User: This antibody Fv is designed against a NifU N-terminal domain-containing protein of the NIF FeS cluster assembly system, from Clostridiaceae. How does it sit?

Target: MATVPEKLAAYAKMENIMPPDAQCTGCVQGDDRLVILGFKTERKLITEIGYLSSDAKLPILHACMNALCELMKGKAVVTAGLPQRNAIAKLLSDNGTLSEADQSFAIMAELALNYAVCDYASRCKE

Starting design: VH: QVQLQQSGAELMKPGASVKISCKATGYDIRYYYTEWVKQRPGHGLEWIGEILAGVGGTNYNEKFKGKATFTADTSSNTAYMQLSSLTSEDSAVYYCARSRNTSYSIIDYWGQGTSVTVSS VL: DIKMTQSPSSMYASLGERVTITCKASQDIDDYLSWFQQKPGKSPKTLIYRASKLLDGVPSRFSGSGSGQDYSLTISSLEYEDMGIYYCLQSYGEPDTFGSGTKLEIK

Computed backbone of the complex, before any changes:
């Protein structure tokens, strides 16, 4: 029912705020932008997840980060390590694709999650 | 408890610079924007800009570029705003505030304010 | 800059009265509007964000409504402690801009 601009606006308005006590974090920097994704787990399931962005008014980046956060709530950390960029695109579009420019932000979100999963793996070995 | 504690009142001469501090407790300033706001009688509230302290990411209201400079010290959990080349127009109460890092500013906690008075 | 036109500039109301304060934006701001209360000698306190969402710890007699360019803050039953100046803020466009304020007094 919602058009692509409406789907993007809806996800951009979500409030997946970085937990102040996030246990696992991943940071990605590109094109003078920085995003940090963080999550908490219980029994290897993601219970809280959120992000930070250095660019407060870039709706497509916030929409991609929020879409990713919504996809990962309640998921096993091992599932979070799988590619997510196409799942993000499906949430934000009618035909399952984003423009090349917009897809770069879905990739950025995926990379941030991948780094957080790596952080999780290194903490579990301790 | 989240608290933002600002430095005390300043009496300044024209042409000087002043640096206002904003010490946060109860959260890590690397993870939230610090907003800066100016309040003058008869001119209401004006947004000066914001800083994401963890990476020094800043956004300034164009009106205040060259006037205000934001910095932060993550080791002391303190944000700063410097005002340069002070004039009587800079006499105001200045607030810092915490904002959630979303696509839209959500200011939730405010500092107590710092009065700056510029006299001739 | 997005201009926020707030009205009334001041008002008097009786205890228990329903009070409504309005803000009009110069363009559609898609619900990126907050409401703040400032009591004399104090810093502002956030009441409402995203047009209608109540910040934790704010009494339920406060509510926000509106969309597009037109927004309202309502106090369902005025209490003595509600005296002060009320401001709106849009955060849709940069720079963020405040309304001019509404002074609320009990008669």
């Amino acid at each position: 029912m919602a058009t692509v601009p409406e789907k993007l606006a809806a996800y951009a308005k979500m409030e997946n705020i970085m937990p102040p006590d996030a246990q696992c974090t991943g940071c990605v920097q590109g094109d003078d932008r920085l995003v940090i994704l963080g999550f908490k787990t219980e029994r290897k399931l993601i219970t809280e997840i959120g992000y930070l962005s250095s660019d407060a008014k870039l709706p497509i980046l916030h929409a991609c980060m929020n879409a990713l956060c919504e996809l990962m709530k309640g998921k096993a950390v091992v599932t979070a390590g799988l590619p997510q960029r196409n799942a993000i695109a499906k949430l934000l579009s009618d035909n399952g694709t984003l423009s090349e420019a917009d897809q770069s932000f879905a990739i950025m979100a995926e990379l941030a999650l991948n780094y957080a999963v790596c952080d999780y793996a290194s903490r579990c070995k301790e | 408890q989240v608290q933002l504690q600002q430095s005390g009142a300043e009496l300044m001469k024209p042409g000087a610079s002043v640096k206002i501090s904003c010490k946060a407790t109860g959260y890590d300033i690397r993870y939230y924007y610090t907003e800066w706001v100016k309040q003058r009688p008869g001119h209401g509230l004006e947004w000066i800009g914001e800083i994401l302290a963890g990476v020094g990411g800043t956004n300034y209201n164009e009106k205040f570029k060259g006037k205000a400079t934001f910095t932060a010290d993550t080791s002391s959990n303190t944000a700063y705003m410097q005002l340069s080349s002070l004039t009587s127009e800079d006499s105001a109460v200045y607030y810092c505030a915490r904002s959630r890092n979303t696509s839209y500013s959500i200011i939730d906690y405010w500092g107590q304010g710092t009065s700056v008075t510029v006299s001739s | 800059d997005i201009k926020m036109t707030q009205s009334p500039s001041s008002m008097y109301a009786s205890l228990g009265e329903r009070v409504t304060i309005t803000c009009k934006a110069s363009q559609d701001i898609d619900d990126y509007l907050s409401w703040f209360q400032q009591k004399p000698g104090k810093s502002p306190k956030t009441l409402i964000y995203r047009a209608s969402k109540l910040l934790d710890g704010v009494p339920s007699r406060f509510s926000g409504s509106g969309s597009g360019q037109d927004y309202s803050l309502t106090i369902s039953s005025l209490e003595y402690e509600d005296m002060g100046i009320y401001y709106c803020l849009q955060s849709y466009g940069e720079p963020d801009t405040f309304g001019s304020g509404t002074k609320l007094e009990i008669k």

Reply: HC Tyr31, Tyr33, Val55 and Asn101 gather around the target's Leu52 to Ala56 stretch, while HC Ser103 meets its helical Ala12 and His62. Salt bridges join HC Arg100 to Glu15, LC Asp30 to Lys13 and LC Asp96 to Lys57.

Binder residues carry HC (heavy chain) or LC (light chain), numbered sequentially along each; unlabelled residues are the target's. All structures and outcomes here are model predictions, untested by experiment.

User: Is binding lost with HC Ser103Glu?

Reply: Yes, predicted binding declines sharply. In CDR-H3, the serine lies against His62 and hydrogen-bonds to Ala12's backbone. Glutamate leaves no reliable pose, perhaps because it is too long or too charged for that spot.

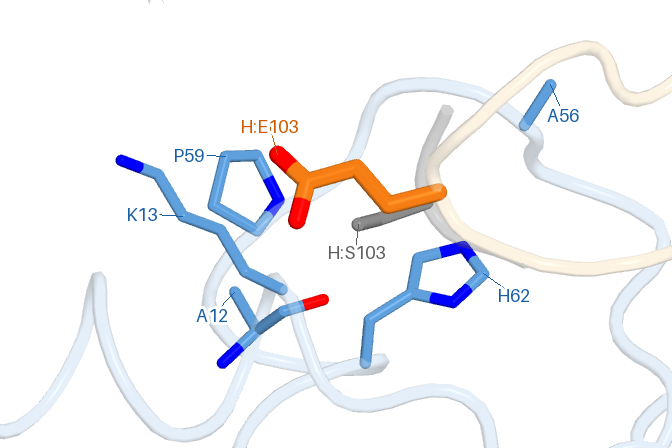
HC Ser103Glu near Ala12 and His62, with the old side chain gray, the new orange and target residues blue. Only one of the repeated predictions is pictured each time, with dashes for its possible hydrogen bonds; a bond that most other predictions lack is treated as absent in the text.

User: How's binding affected by HC Tyr31Met/Leu52Tyr/Thr102Lys?

Reply: Very negatively, in the prediction. HC Tyr31 rests on Met18 and Leu52, HC Leu52 grazes Ser53, and HC Thr102 meets Glu15. The variant cannot be placed confidently, and no single edit can be blamed.

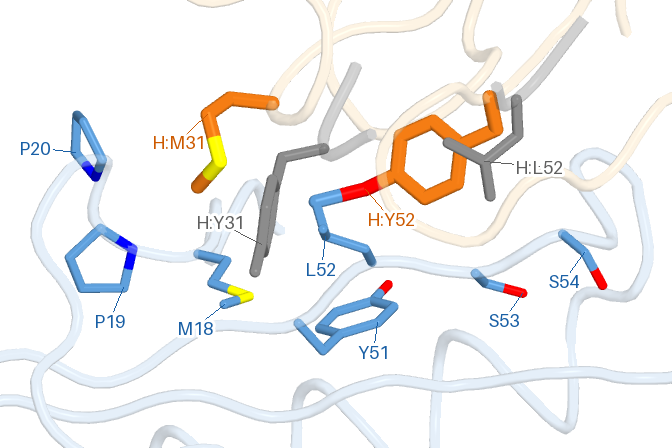
HC Tyr31Met/Leu52Tyr near Met18, Leu52 and Ser53.

User: Is the HC Thr102Asn variant predicted to be the better binder?

Reply: Yes, predicted far better, so it becomes the current lead. The residue trades Glu15 for Ile17 and Tyr51, hydrogen-bonding to the latter's backbone. An amide suits an exposed strand edge, which probably outweighs HC Asn101 releasing Leu52 and Ser53. HC Tyr32 also gains Ile17.

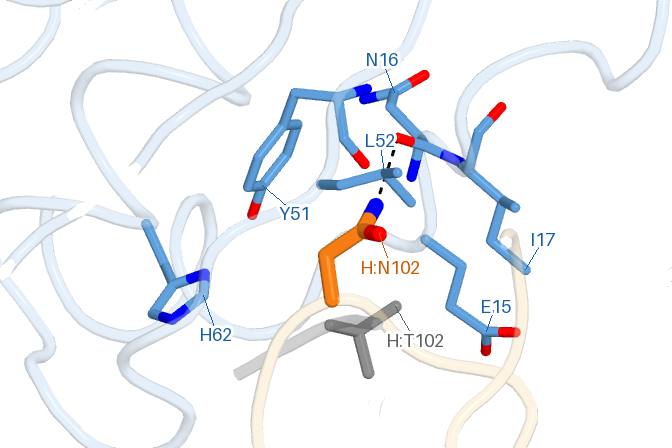
HC Thr102Asn near Glu15, Ile17 and Tyr51.

User: Does HC Asn102His/Ser103Gln with LC Arg50Glu reduce affinity?

Reply: Yes, it reduces predicted affinity. The histidine abandons Tyr51 for Lys13 and Glu15, while the glutamine adds Ala12 and Pro59 to the His62 contact. LC Glu50, in CDR-L2, brings negative charge near Glu15. Repulsion and the lost strand bond may both contribute.

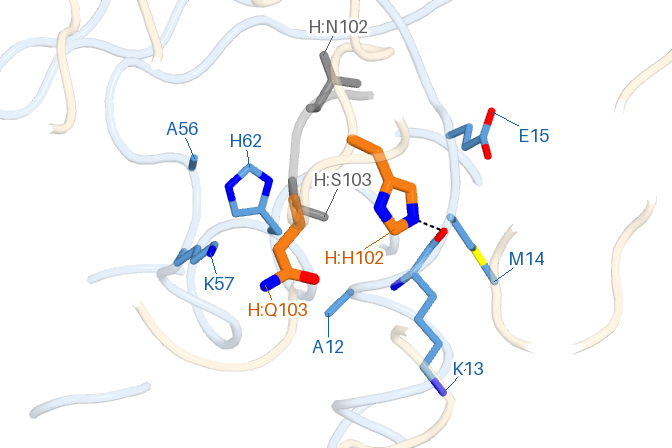
HC Asn102His/Ser103Gln near Lys13, Glu15 and His62.

User: Is binding lost with HC Tyr104Asp and LC Arg50Asp?

Reply: Yes, modelled binding declines. HC 104 gives up Lys57 and a backbone bond to Ala56, meeting Lys13 instead. LC 50 still only brushes Lys13. HC Asn101 takes over the Tyr51 bond from HC Asn102, suggesting an unfavorable loop shift.

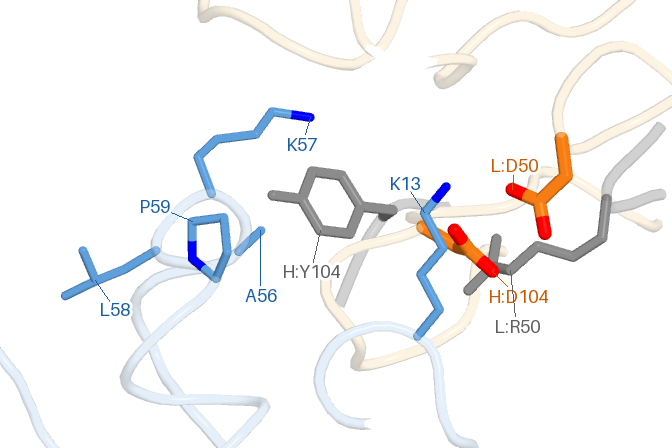
HC Tyr104Asp and LC Arg50Asp near Lys13, Ala56 and Lys57.

User: How's binding affected by HC Arg30Gln/Gly57Ala with LC Gly93Tyr?

Reply: Positively, by prediction, and all three edits enter the current lead. The alanine's methyl in CDR-H2 settles against Ser54, which glycine hardly reaches, and HC Tyr33 bonds to that residue's backbone. HC 30 and LC 93 remain marginal contacts. Tighter packing may help, though no edit is isolated.

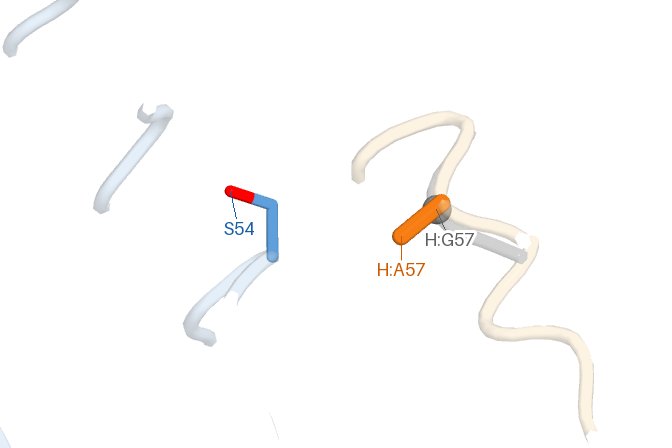
HC Gly57Ala beside Ser54.

User: Is HC Tyr31Phe/Ser103Thr with LC Ser91Lys predicted to bind better?

Reply: No, predicted far worse. Phenylalanine preserves the CDR-H1 packing but lacks the hydroxyl to bond with Pro20's backbone. Threonine loses His62. The lysine gains a backbone bond to Lys57 but puts two positive charges together. Any of these could hurt.

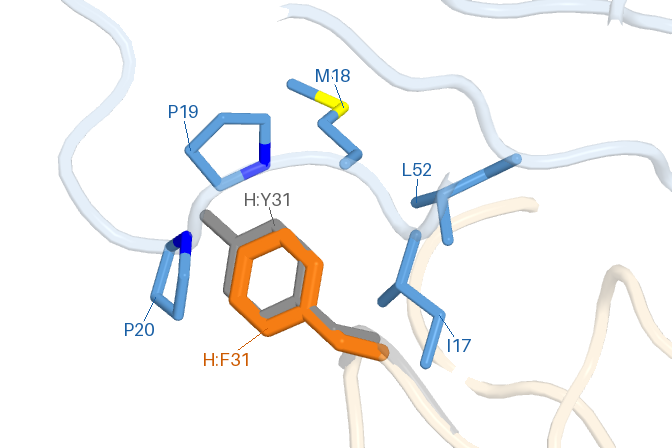
HC Tyr31Phe near Met18, Pro20 and Leu52.

User: Does HC Val55Tyr reduce affinity?

Reply: Yes, computed affinity falls steeply. This CDR-H2 valine nestles among Leu34, Ile36, Leu52 and Ser54; tyrosine retains only the first two. HC Tyr31 also loses Pro20, and HC Tyr32 loses Ile17. The ring seems too bulky for this largely hydrophobic patch.

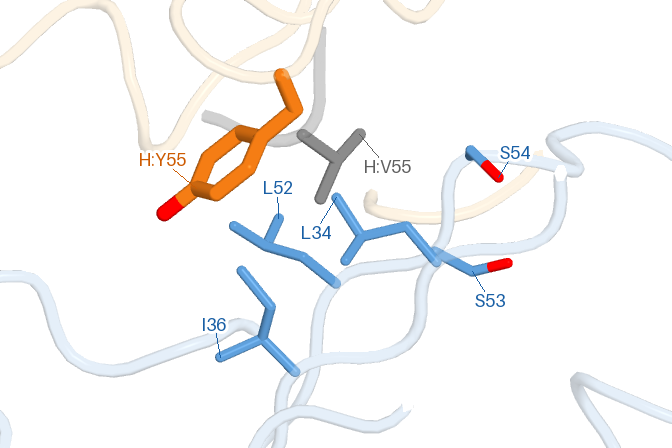
HC Val55Tyr near Leu34, Ile36, Leu52 and Ser54.

User: Is binding lost with HC Tyr31Val and LC Ser91Trp?

Reply: Yes, a large decline is predicted. The shorter valine loses Met18 and the Pro20 hydrogen bond. Tryptophan gains a backbone bond to Lys57, but HC Tyr33 and HC Tyr104 lose bonds to Ser54 and Ala56, possibly through crowding.

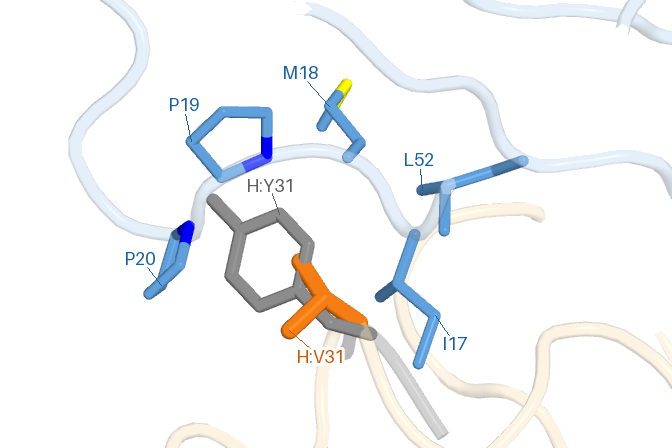
HC Tyr31Val near Met18, Pro20 and Leu52.

User: How's binding affected by LC Tyr93Leu?

Reply: It isn't, really, in the model, and the current lead stays. Both side chains only skim Lys57, which may explain the tolerance, although neighboring LC Glu94 loses its contact there.

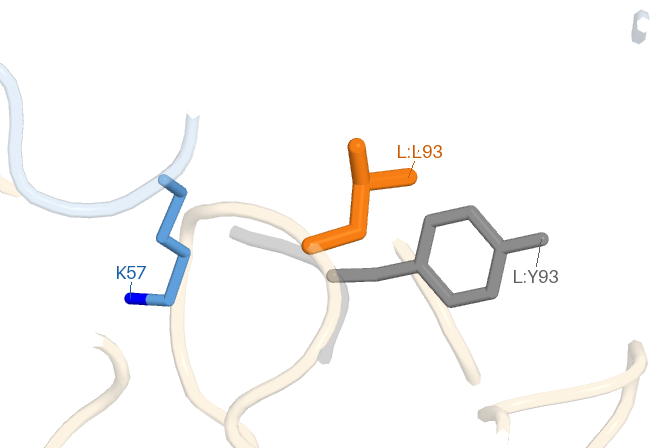
LC Tyr93Leu beside Lys57.

User: Is the LC Glu94Gln/Asp96Glu variant predicted to be the better binder?

Reply: No, predicted much worse, with no dependable pose. In CDR-L3, LC Glu94 lies against Lys57 and LC Asp96 forms the salt bridge. Removing one charge and moving the other outward may spoil that arrangement.

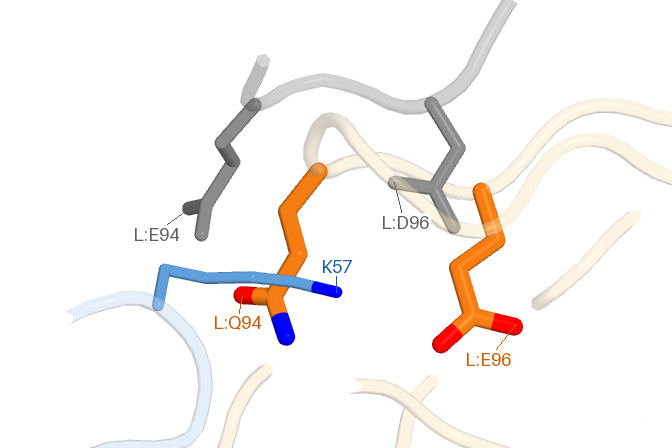
LC Glu94Gln/Asp96Glu beside Lys57.

User: Does HC Tyr33Arg/Tyr104Gly reduce affinity?

Reply: No, it raises predicted affinity, and the pair joins the current lead. Arginine keeps tyrosine's Ala56 contact and its bonds to the Ser53 and Ser54 backbone. Glycine sheds Lys57 and Pro59 but retains the Ala56 backbone bond. HC Asn102 now bonds to Ser53, and LC Ser91 to Lys57, perhaps because removing a ring lets the loops settle.

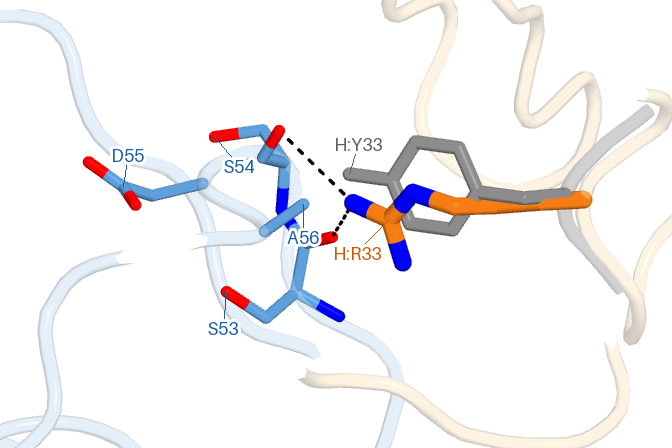
HC Tyr33Arg near Ser53, Ser54 and Ala56.

User: Is binding lost with HC Ala57Gly and LC Tyr32Phe?

Reply: Yes, binding is expected to decline. Glycine gives up the Ser54 packing, and HC Asn102 loses its Ser53 bond. The CDR-L1 phenylalanine still rests on Lys13. This fits a useful role for the methyl, without clearing the LC edit.

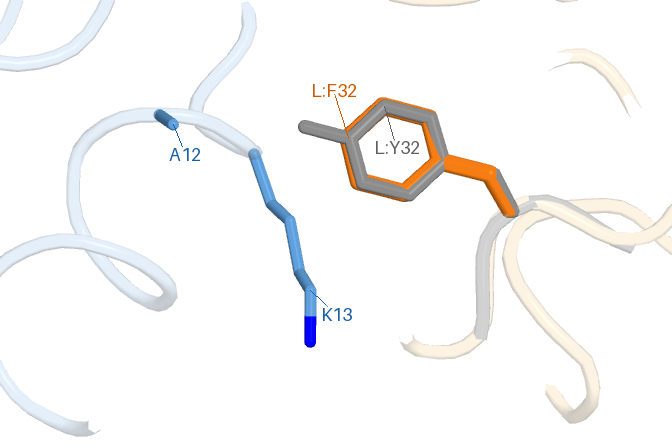
LC Tyr32Phe near Ala12 and Lys13.

User: How's binding affected by HC Gly54Glu with LC Tyr32Met?

Reply: The predicted effect is strongly negative. The CDR-H2 glycine skims Ile36 and Leu52, whereas glutamate presses on Leu52, plausibly a poor home for a charge. Methionine keeps the Lys13 contact, so the contacts leave its role unclear.

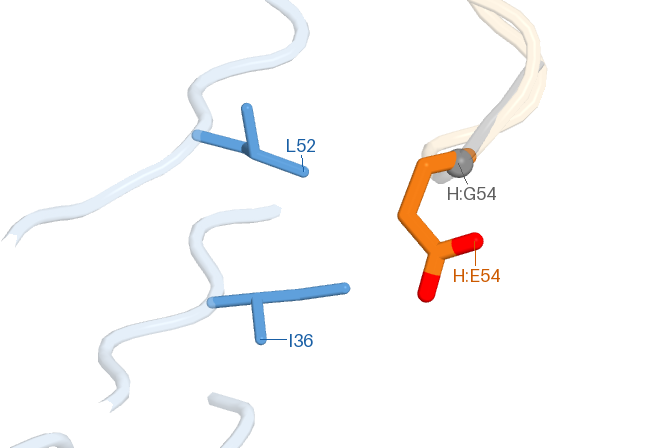
HC Gly54Glu near Ile36 and Leu52.

User: Is HC Ser103Ile with LC Asp31Ser/Asp96Leu predicted to bind better?

Reply: No, predicted far worse. Isoleucine touches Ala12 and His62 but forfeits serine's hydrogen bond. LC 31 loses a faint Lys13 contact, and leucine removes the Lys57 salt bridge. The missing polar bonds probably share the blame.

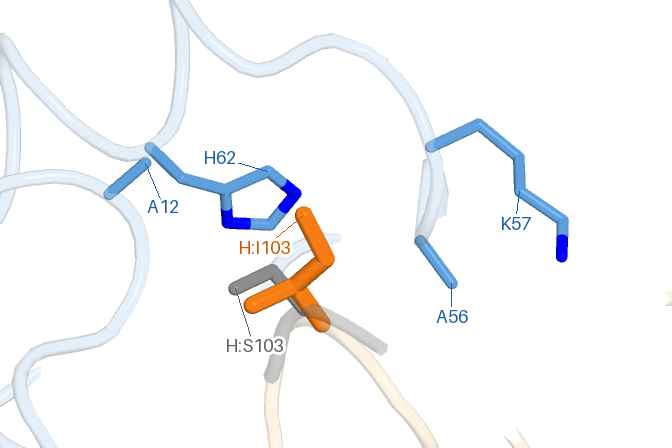
HC Ser103Ile near Ala12 and His62.

User: Does HC Arg33Glu/Val55Ser/Asn102Phe reduce affinity?

Reply: Yes, it greatly reduces modelled affinity, and no convincing pose emerges. The edits remove two hydrogen-bond donors facing the Tyr51 to Ser54 backbone, plus the valine on the hydrophobic patch, likely too much at once.

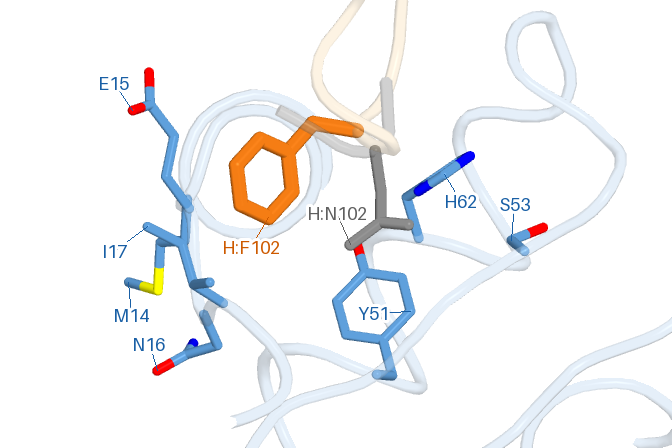
HC Asn102Phe near Ile17, Tyr51 and Ser53.

User: Is binding lost with HC Arg33Ile and LC Glu94Met?

Reply: Yes, predicted binding declines. Isoleucine cannot replace arginine's bonds to Ser53 and Ser54 and scarcely reaches Ala56. Methionine loosens the Lys57 contact, and HC Asn102 loses Ser53. Both sites seem to prefer polar side chains.

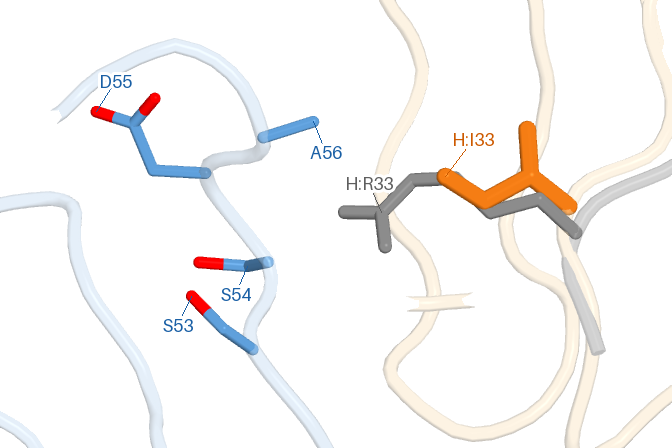
HC Arg33Ile near Ser53, Ser54 and Ala56.

User: Which design comes out best?

Reply: The one carrying HC Arg30Gln/Tyr33Arg/Gly57Ala/Thr102Asn/Tyr104Gly and LC Gly93Tyr. It is predicted to bind far better than the start, with a confidently modelled interface.

Final design: VH: QVQLQQSGAELMKPGASVKISCKATGYDIQYYRTEWVKQRPGHGLEWIGEILAGVGATNYNEKFKGKATFTADTSSNTAYMQLSSLTSEDSAVYYCARSRNNSGSIIDYWGQGTSVTVSS VL: DIKMTQSPSSMYASLGERVTITCKASQDIDDYLSWFQQKPGKSPKTLIYRASKLLDGVPSRFSGSGSGQDYSLTISSLEYEDMGIYYCLQSYYEPDTFGSGTKLEIK

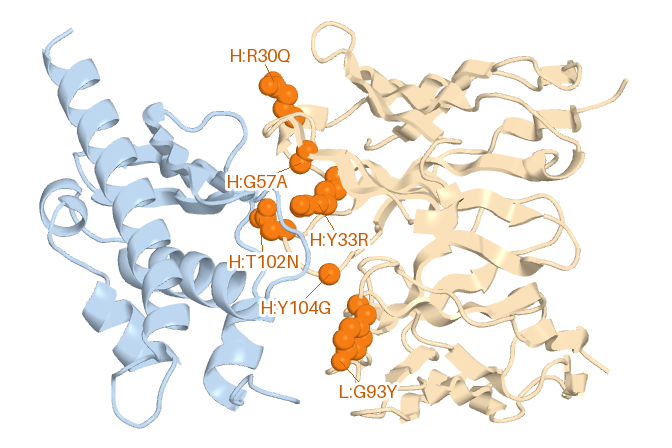
The final complex, with the target pale blue, the binder pale orange and side chains changed from the start as orange spheres.

User: What does this target want from a binder?

Reply: The predictions favor hydrogen-bond donors along its Tyr51 to Ser54 backbone: asparagine at HC 102 and arginine at HC 33. They favor compact, hydrophobic valine at HC 55 against Leu34, Ile36 and Leu52, tyrosine at HC 31 against Met18 and Pro20, and small serine at HC 103 by Ala12 and His62. Alanine at HC 57 and glycine at HC 104 also fit, while LC 93 accepts tyrosine or leucine.

Opposite charges complete the interface: HC Arg100 for Glu15, LC Asp30 for Lys13, and LC Glu94 and Asp96 for Lys57. The predictions disfavor a ring at HC 55 and glutamate at HC 103. Less certainly, since those edits come in groups, they disfavor acids at LC 50 or HC 54, large residues at LC 91, and weakening the acidic pair around Lys57.